A binder for this site on the bacterial malonate decarboxylase acyl carrier protein had to satisfy two kinds of surface at once. One was a helix on which hydrophobic side chains lay among charged and polar ones, so that covering the former risked stripping water from the latter. The other was a set of loops rich in small residues, where backbone makes up much of the available surface.

The target had the sequence MEHLEFRFPGRPGLVWKAEGKLVGVVGSGNLEVLIEPADLKGDCLATISTSIVGFGETWRQVLTDFMERHTLSDIRISINDGGATPAVVSLRLDQAVADYLGAAR

The starting design, a minibinder of 72 residues, had the sequence NREELEKELEELKRIIDILADIANKLWIIVLKKIVKEKYPKLYEKADKAEKEVIEIIKKVMERYIEVVEELN

The two are predicted to dock like this:
């Protein structure tokens, strides 16, 4: 079990106040993503609990690319991973953002 | 129409969950050192299958996002 944490500067833009959104499930897709509002002074925080050790740089790259393609601030992303491929991780993150922003409208 | 979109969204969720599980299990096989070293034809087939499943998930996800946008 490995625990990782990454903090990203936010991008000023839409300030969303939505309830947290959960996508995926443990045991299906081997990945669960929770996105929720958080008071982070404009930043975004990603925390990962993963069963696979040694992929920290891969997580950083996936999350960096994700943050660059979205305009987000003041969110916490919590990830429970049981061995998802990087492609599935990226897709689940996009799914979570779509649900979160949809609910805020 | 909205009721139909909500039902479609639930089906797309189930489809994505199933395909993601399949892709992840194929990827776990590809990661095993013994498979690549001793079973290269199995490695190639599992790797190709995983990539094909990912492409299917991408298409389903595109529709998923469209439905979310139409519901909002």
């Amino acid at each position: 079990m490995e625990h990782l944490e990454f903090r990203f500067p936010g991008r000023p833009g839409l300030v969303w106040k939505a309830e947290g959104k959960l996508v995926g499930v443990v045991g299906s897709g081997n990945l669960e993503v929770l996105i929720e509002p958080a008071d982070l002074k404009g930043d975004c925080l990603a925390t990962i609990s993963t069963s696979i050790v040694g992929f920290g740089e891969t997580w950083r790259q996936v999350l960096t690319d994700f943050m660059e393609r979205h305009t987000l601030s003041d969110i916490r992303i919590s990830i429970n991973d049981g061995g998802a491929t990087p492609a599935v991780v990226s897709l689940r993150l996009d799914q979570a953002v779509a649900d979160y922003l949809g609910a805020a409208r | 129409n909205r009721e139909e979109l909500e039902k479609e969204l639930e089906e797309l969720k189930r489809i994505i969950d199933i395909l993601a599980d399949i892709a992840n299990k194929l990827w776990i096989i590809v990661l095993k050192k013994i498979v690549k070293e001793k079973y290269p034809k199995l490695y190639e087939k599992a790797d190709k299958a995983e990539k094909e499943v990912i492409e299917i998930i991408k298409k389903v996800m595109e529709r998923y996002i469209e439905v979310v946008e139409e519901l909002n």

All structures and binding outcomes described here were computed predictions, and none was measured experimentally.

The starting binder engaged the target through its first and third helices. From helix 1, Asp17 formed a salt bridge with target Arg92, Ala20 rested on target Val88, and Asn24 and Trp27 met the loops. From helix 3, Ile54, Ile57, Lys58, Met61, Tyr64 and Ile65 followed the target helix from Ala87 to Asp99. Each step was made on, and compared with, the current lead, meaning the best design up to that point.

In the first step, D17S/A20G rendered the binder less potent in predicted binding. Ser17 only grazed target Ser28 and Arg92, with no salt bridge, while Gly20 lacked the methyl group that had rested on target Val88. Binder Asn24 also lost its packing against target Gly29. Glycine may additionally have loosened helix 1, but the effects of the two edits could not be separated.

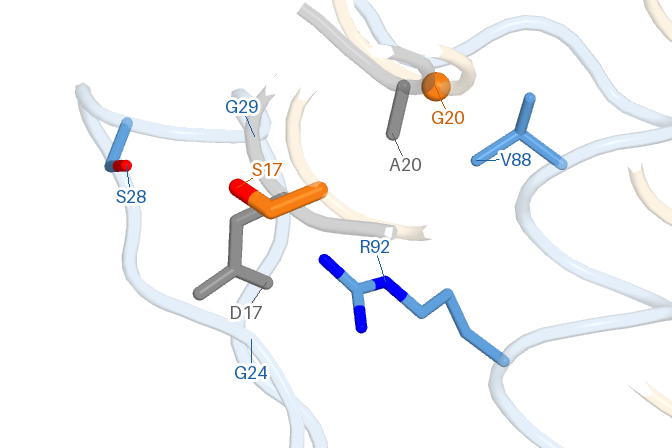
D17S/A20G near target Ser28, Val88 and Arg92, with old side chains in gray, new ones in orange and target residues in blue. Only one of the repeated predictions is pictured each time, with dashes for its possible hydrogen bonds; the discussion ignores those that don't recur across predictions.

The next step examined I65V, and the prediction was reduced binding. Ile65 on helix 3 had packed against target Ala98, which valine, one carbon shorter, scarcely reached. Binder Trp27 also lost target Phe55, and binder Lys58 lost target Leu91, suggesting that the longer side chain helped to seat the whole binder.

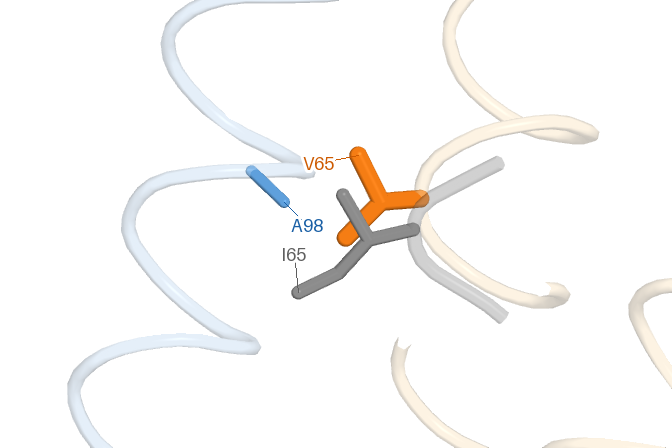
I65V beside target Ala98.

Under D17Q, the modelled interface became weaker. Glutamine still reached from helix 1 to target Arg92, but a neutral hydrogen bond replaced the salt bridge. Since no other contact changed, the negative charge opposite the arginine probably contributed something that hydrogen bonding alone could not supply.

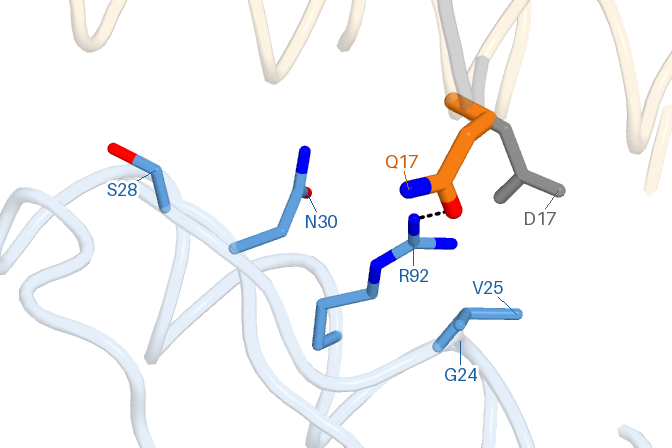
D17Q with target Ser28, Asn30 and Arg92.

I16V/Y64F was predicted to render the binder far less potent. In the current lead, Ile16 on helix 1 brushed target Arg92 and Gln95, while Tyr64 on helix 3 lay against target Gln95 and Asp99 and hydrogen-bonded to the latter. The variant could not be placed reliably on the target. Loss of the tyrosine hydroxyl was a plausible cause, although this step did not isolate it.

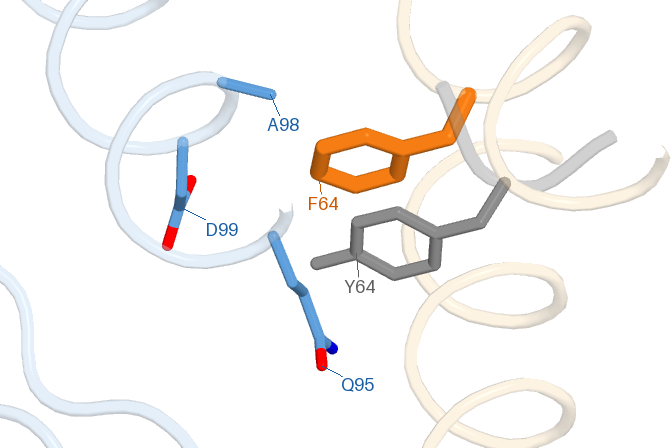
The Y64F edit of I16V/Y64F, with target Gln95, Ala98 and Asp99.

For W27Y, the computed outcome was reduced binding. The indole of Trp27 on helix 1 had spanned target Phe55, Ala84, Thr85 and Pro86, whereas tyrosine retained only Thr85 and Pro86. A single aromatic ring was apparently too small to bridge the separate stretches of target chain that met here.

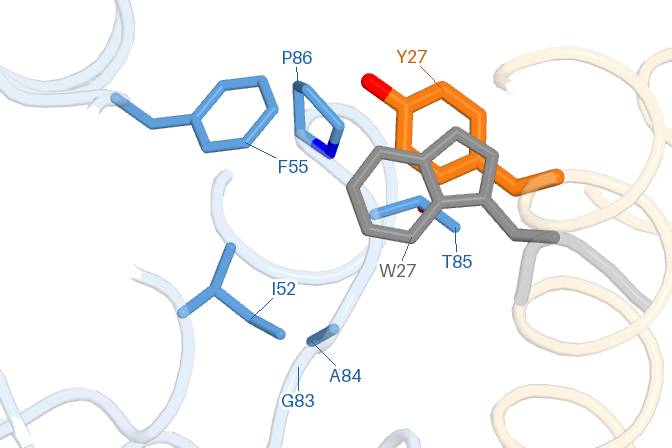
W27Y among target Phe55, Ala84, Thr85 and Pro86.

With I54M, the interface was expected to weaken. Methionine kept the contact between helix 3 and target Ala87 and extended to Val88, and binder Asn72 gained a backbone hydrogen bond with target Arg105. However, binder Trp27 and Lys58 lost their packing on target Phe55 and Leu91, respectively. Those losses, perhaps with the cost of ordering a more flexible side chain, seemed to outweigh the gains.

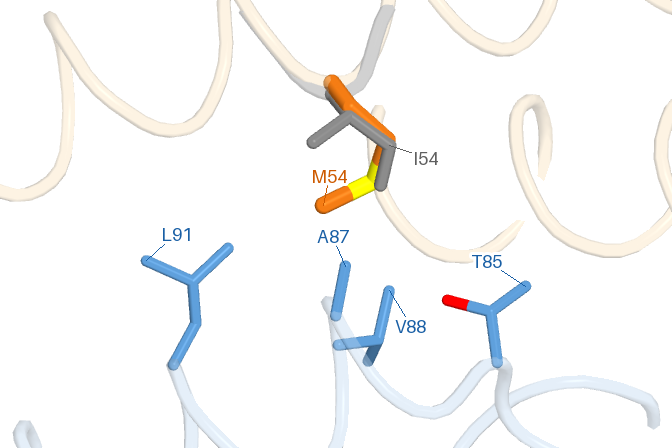
I54M with target Thr85, Ala87, Val88 and Leu91.

I16M/Y64H left the binder far less potent in the prediction. No dependable bound arrangement emerged, so the new contacts could not be assessed. Histidine is aromatic and can form hydrogen bonds, but it is shorter than tyrosine and may have fallen short of target Asp99. The methionine at binder position 16 could also have contributed.

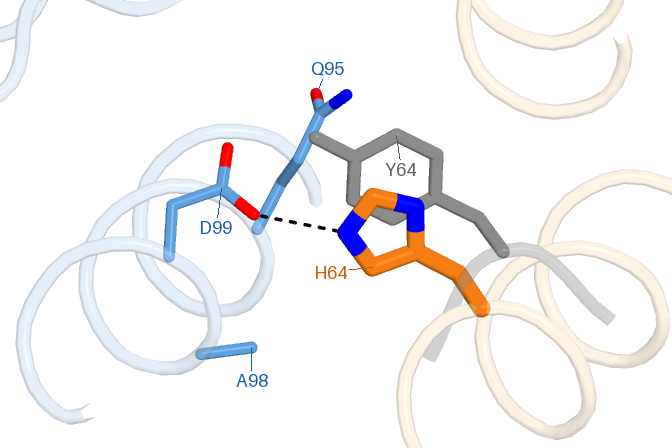
The Y64H edit facing target Gln95, Ala98 and Asp99.

The following step examined Y64I/N72H, for which the prediction was greatly reduced binding. The position of the binder on the target again became uncertain. Isoleucine offered neither a ring to lay against target Gln95 nor a donor for Asp99, but the accompanying edit replaced the binder's terminal asparagine, which had rested on target Gly102, and neither edit could be blamed alone.

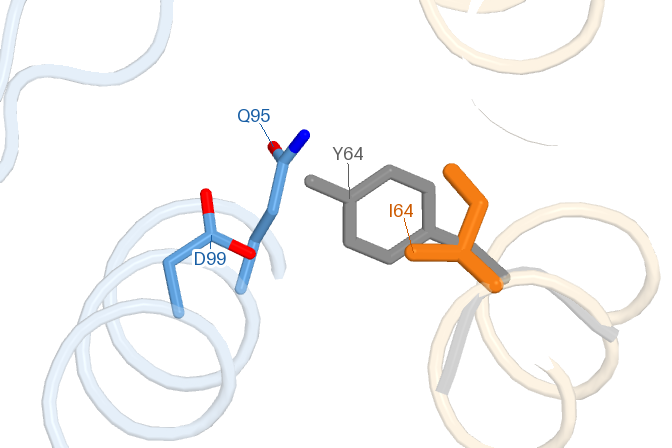
The Y64I edit near target Gln95 and Asp99, with the variant laid onto the earlier design's pose.

Under D17K/E50D, the computed interface became weaker. Lys17 lay against target Ser28 and no longer paired with Arg92, as would be expected of two positive charges. Binder Ala20 and Asn24 also lost their packing on target Val88 and Gly29, respectively. Position 50 on helix 3 only skimmed target Thr85 with either acid, so the charge reversal was the likelier cause, though it was not tested alone.

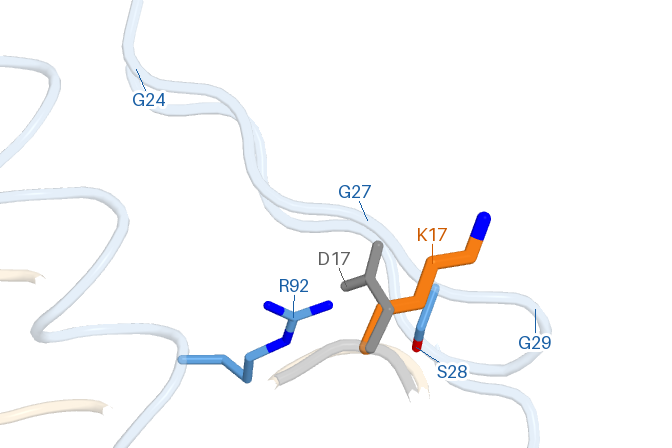
The D17K edit with target Ser28, Gly29 and Arg92.

I16R rendered the modelled binder far less potent. Although Ile16 had made only glancing contact with target Arg92 and Gln95, the variant had no trustworthy placement. Arginine may have been repelled by target Arg92, or may have disturbed the packing of the binder's own helices. A marginal contact therefore did not mean that a position was free to vary.

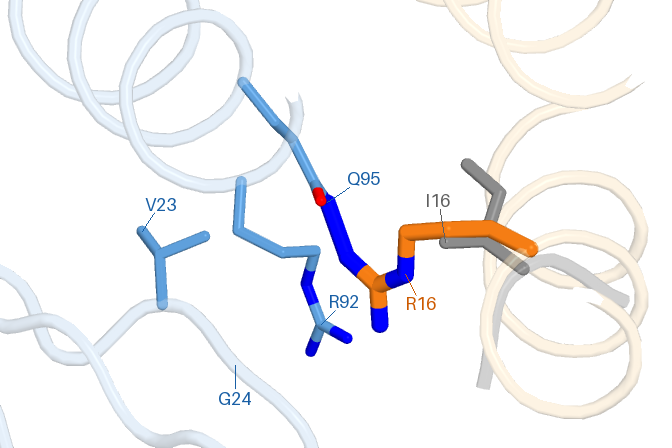
I16R near target Val23, Gly24, Arg92 and Gln95.

Y64F was then examined alone, and the predicted outcome was greatly reduced binding. The edit removed only the hydroxyl group through which Tyr64 could hydrogen-bond to target Asp99, yet the complex was no longer well defined. This pointed to that bond as an anchor of the interface. It also showed that Y64F sufficed to explain the earlier I16V/Y64F result, leaving the effect of I16V unknown. The starting design remained the current lead.

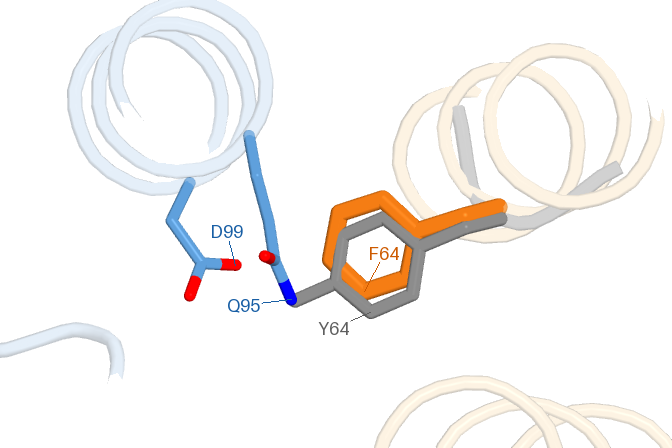
Y64F beside target Gln95 and Asp99.

Under N24D, the predicted interface became stronger, and the variant became the current lead. Asn24 on helix 1 had hydrogen-bonded to the backbone of target Gly29 and Thr85 and packed against Gly29 and Ala84. Aspartate gave up Gly29, kept the Thr85 bond and the Ala84 contact, and added packing on target Asn30 and Val88. Binder Val68 also settled against target Ala98. A carboxylate is a good acceptor for a backbone amide, which may explain why it suited this loop better than a neutral group of similar size.

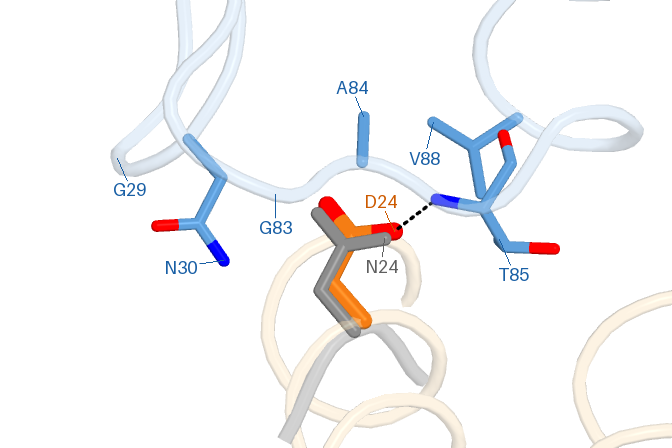
N24D among target Gly29, Asn30, Ala84, Thr85 and Val88.

L31A, made on this new lead, rendered the binder far less potent in predicted binding. Leu31 on helix 1 had only brushed target Ile52 and Phe55, and alanine made no persistent contact. Binder Trp27 lost a contact with target Gly83, and binder Val68 lost target Ala98. The leucine's light contacts hardly explained so large an effect; it may have supported Trp27, one helical turn away.

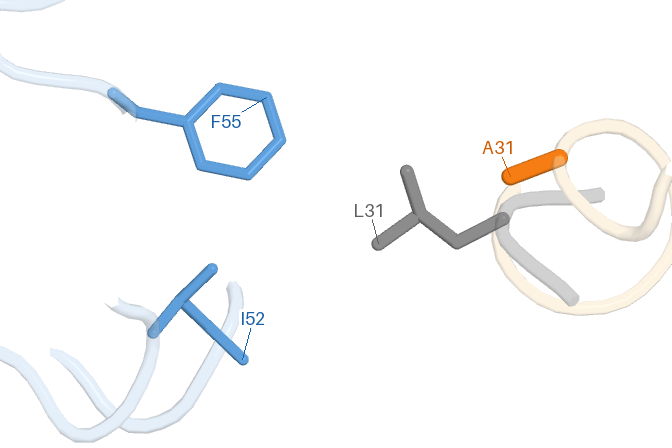
L31A opposite target Ile52 and Phe55.

When K58L was examined, the prediction was reduced binding. Lys58 on helix 3 had packed against target Leu91, presumably through its methylene chain, whereas the shorter, branched leucine hardly met it. Reach seemed to matter more here than hydrophobicity, even opposite a hydrophobic partner.

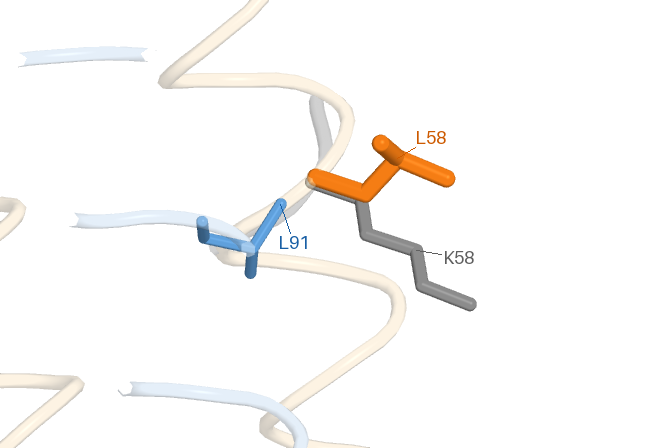
K58L beside target Leu91.

With I57L, the modelled interface grew stronger, and the edit joined N24D in the current lead. Both isomers packed from helix 3 against target Leu91, so the contacts did not explain the gain. Leucine's greater preference for helices, or a closer fit from the shifted branch point, might have been responsible.

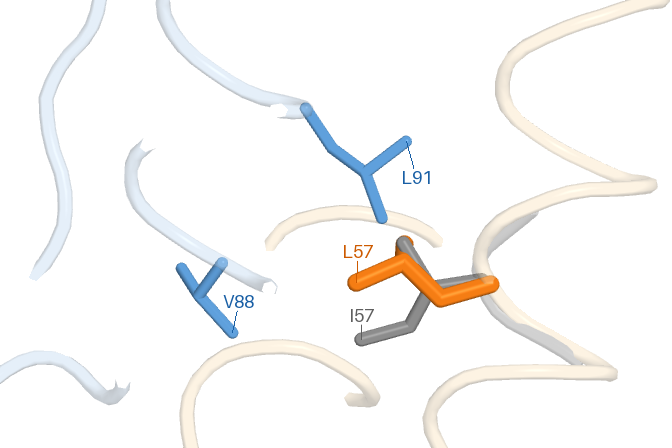
I57L with target Val88 and Leu91.

W27Y/N72Q was computed to render the binder less potent. Tyr27 kept target Ala84, Thr85 and Pro86 but lost Phe55 and Gly83, which tryptophan had covered. At the binder's terminus, Gln72 rested on target Gly102 as asparagine had. The result agreed with that of W27Y alone, although a contribution from N72Q could not be excluded.

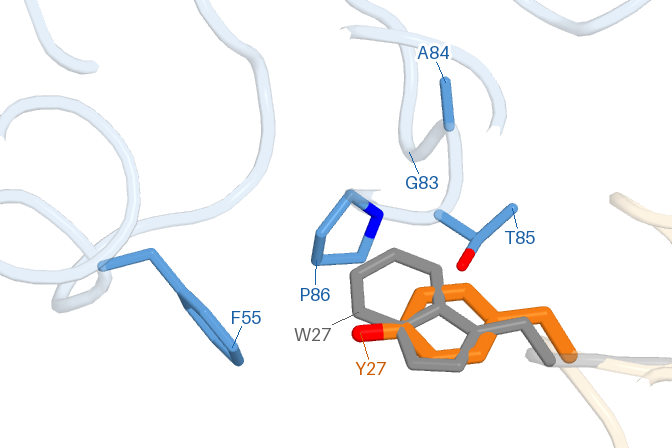
The W27Y edit with target Phe55, Gly83, Ala84, Thr85 and Pro86.

For D24F, the prediction was greatly reduced binding. Phenylalanine could not form the hydrogen bond to the backbone of target Thr85, and it lay against target Ser28, Gly29 and Gly83 instead of Asn30, Ala84 and Val88. Binder Trp27 meanwhile lost target Phe55, Gly83 and Ala84. The bulky ring appeared both to remove a polar anchor and to displace its neighbour.

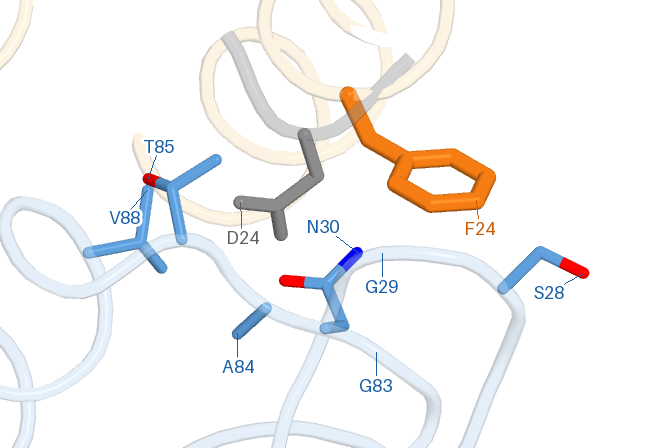
D24F among target Ser28, Gly29, Asn30, Gly83 and Thr85.

Under Y64L, the computed interface became much weaker. Leucine still packed against target Gln95 but lost both the packing and the hydrogen bond with Asp99. New packing between binder Leu31 and target Phe55 did not compensate. As with phenylalanine, a purely hydrophobic side chain seemed unable to replace one that could donate a hydrogen bond to the carboxylate.

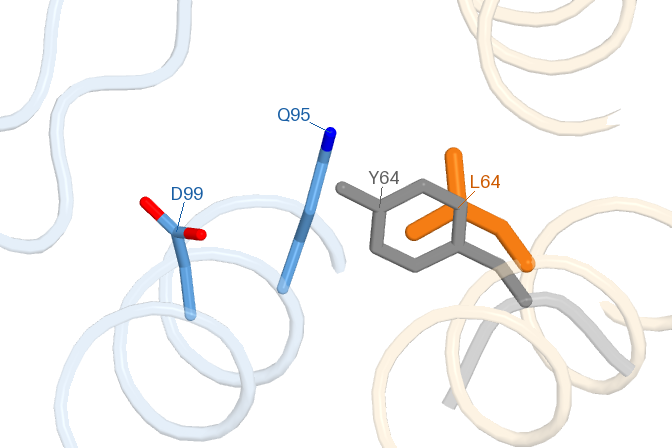
Y64L facing target Gln95 and Asp99.

I28L/V30M rendered the binder more potent in predicted binding, and both helix 1 edits were carried forward. Leu28 packed against target Gly83, which isoleucine had only grazed, and binder Glu50 gained packing on target Thr85. Binder position 30 had no lasting target contact as either valine or methionine. A closer fit against the glycine was the most visible explanation, but both edits also replaced β-branched residues with better helix formers, and neither was tested alone.

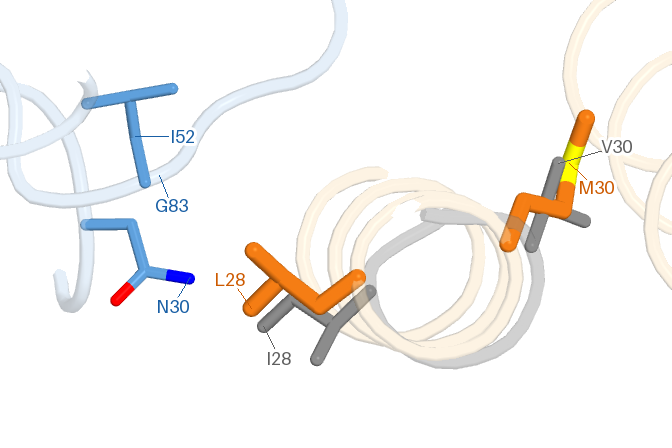
I28L/V30M with target Asn30, Ile52 and Gly83.

The best design overall thus carried N24D/I28L/V30M/I57L. It was predicted to bind far better than the starting design, and its interface was modelled with confidence.

Its sequence was NREELEKELEELKRIIDILADIADKLWLIMLKKIVKEKYPKLYEKADKAEKEVIEILKKVMERYIEVVEELN

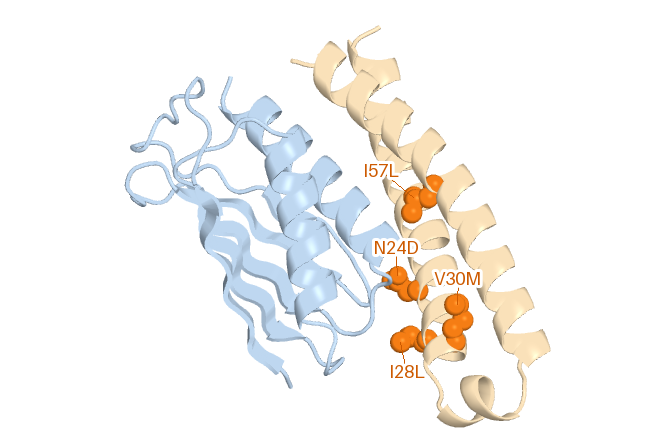
The whole final complex, with the target in pale blue, the binder in pale orange and the side chains that differ from the start as orange spheres.

Taken together, the predictions favored a binder that combined specific polar anchors with closely fitted packing. The anchors were Tyr64, with a hydroxyl able to reach target Asp99; Asp17, with a negative charge opposite target Arg92; and Asp24, a compact acceptor at the backbone of target Thr85. Over the target loops, they favored the broad ring of Trp27 across Phe55 and Gly83 to Pro86, accompanied in the best design by Leu31 against target Phe55, Leu28 against target Gly83 and Glu50 hydrogen-bonded to target Thr85. Along the target helix, the preferred binder residues were Ile54 on Ala87, Leu57 and the long Lys58 on Leu91, and Ile65 on Asp94 and Ala98. Binder Ala20, Met61, Val68 and Asn72 completed the surface, although none was varied alone.

The predictions most strongly disfavored removing the hydroxyl at binder position 64, placing a bulky ring at 24, introducing arginine at 16 or trimming Leu31 to alanine. They also disfavored losing the charge at 17, shortening the side chains at 27, 58 or 65, and using methionine at 54. The predicted gains came from substitutions of similar size that left the bonds to target Thr85, Arg92 and Asp99 in place.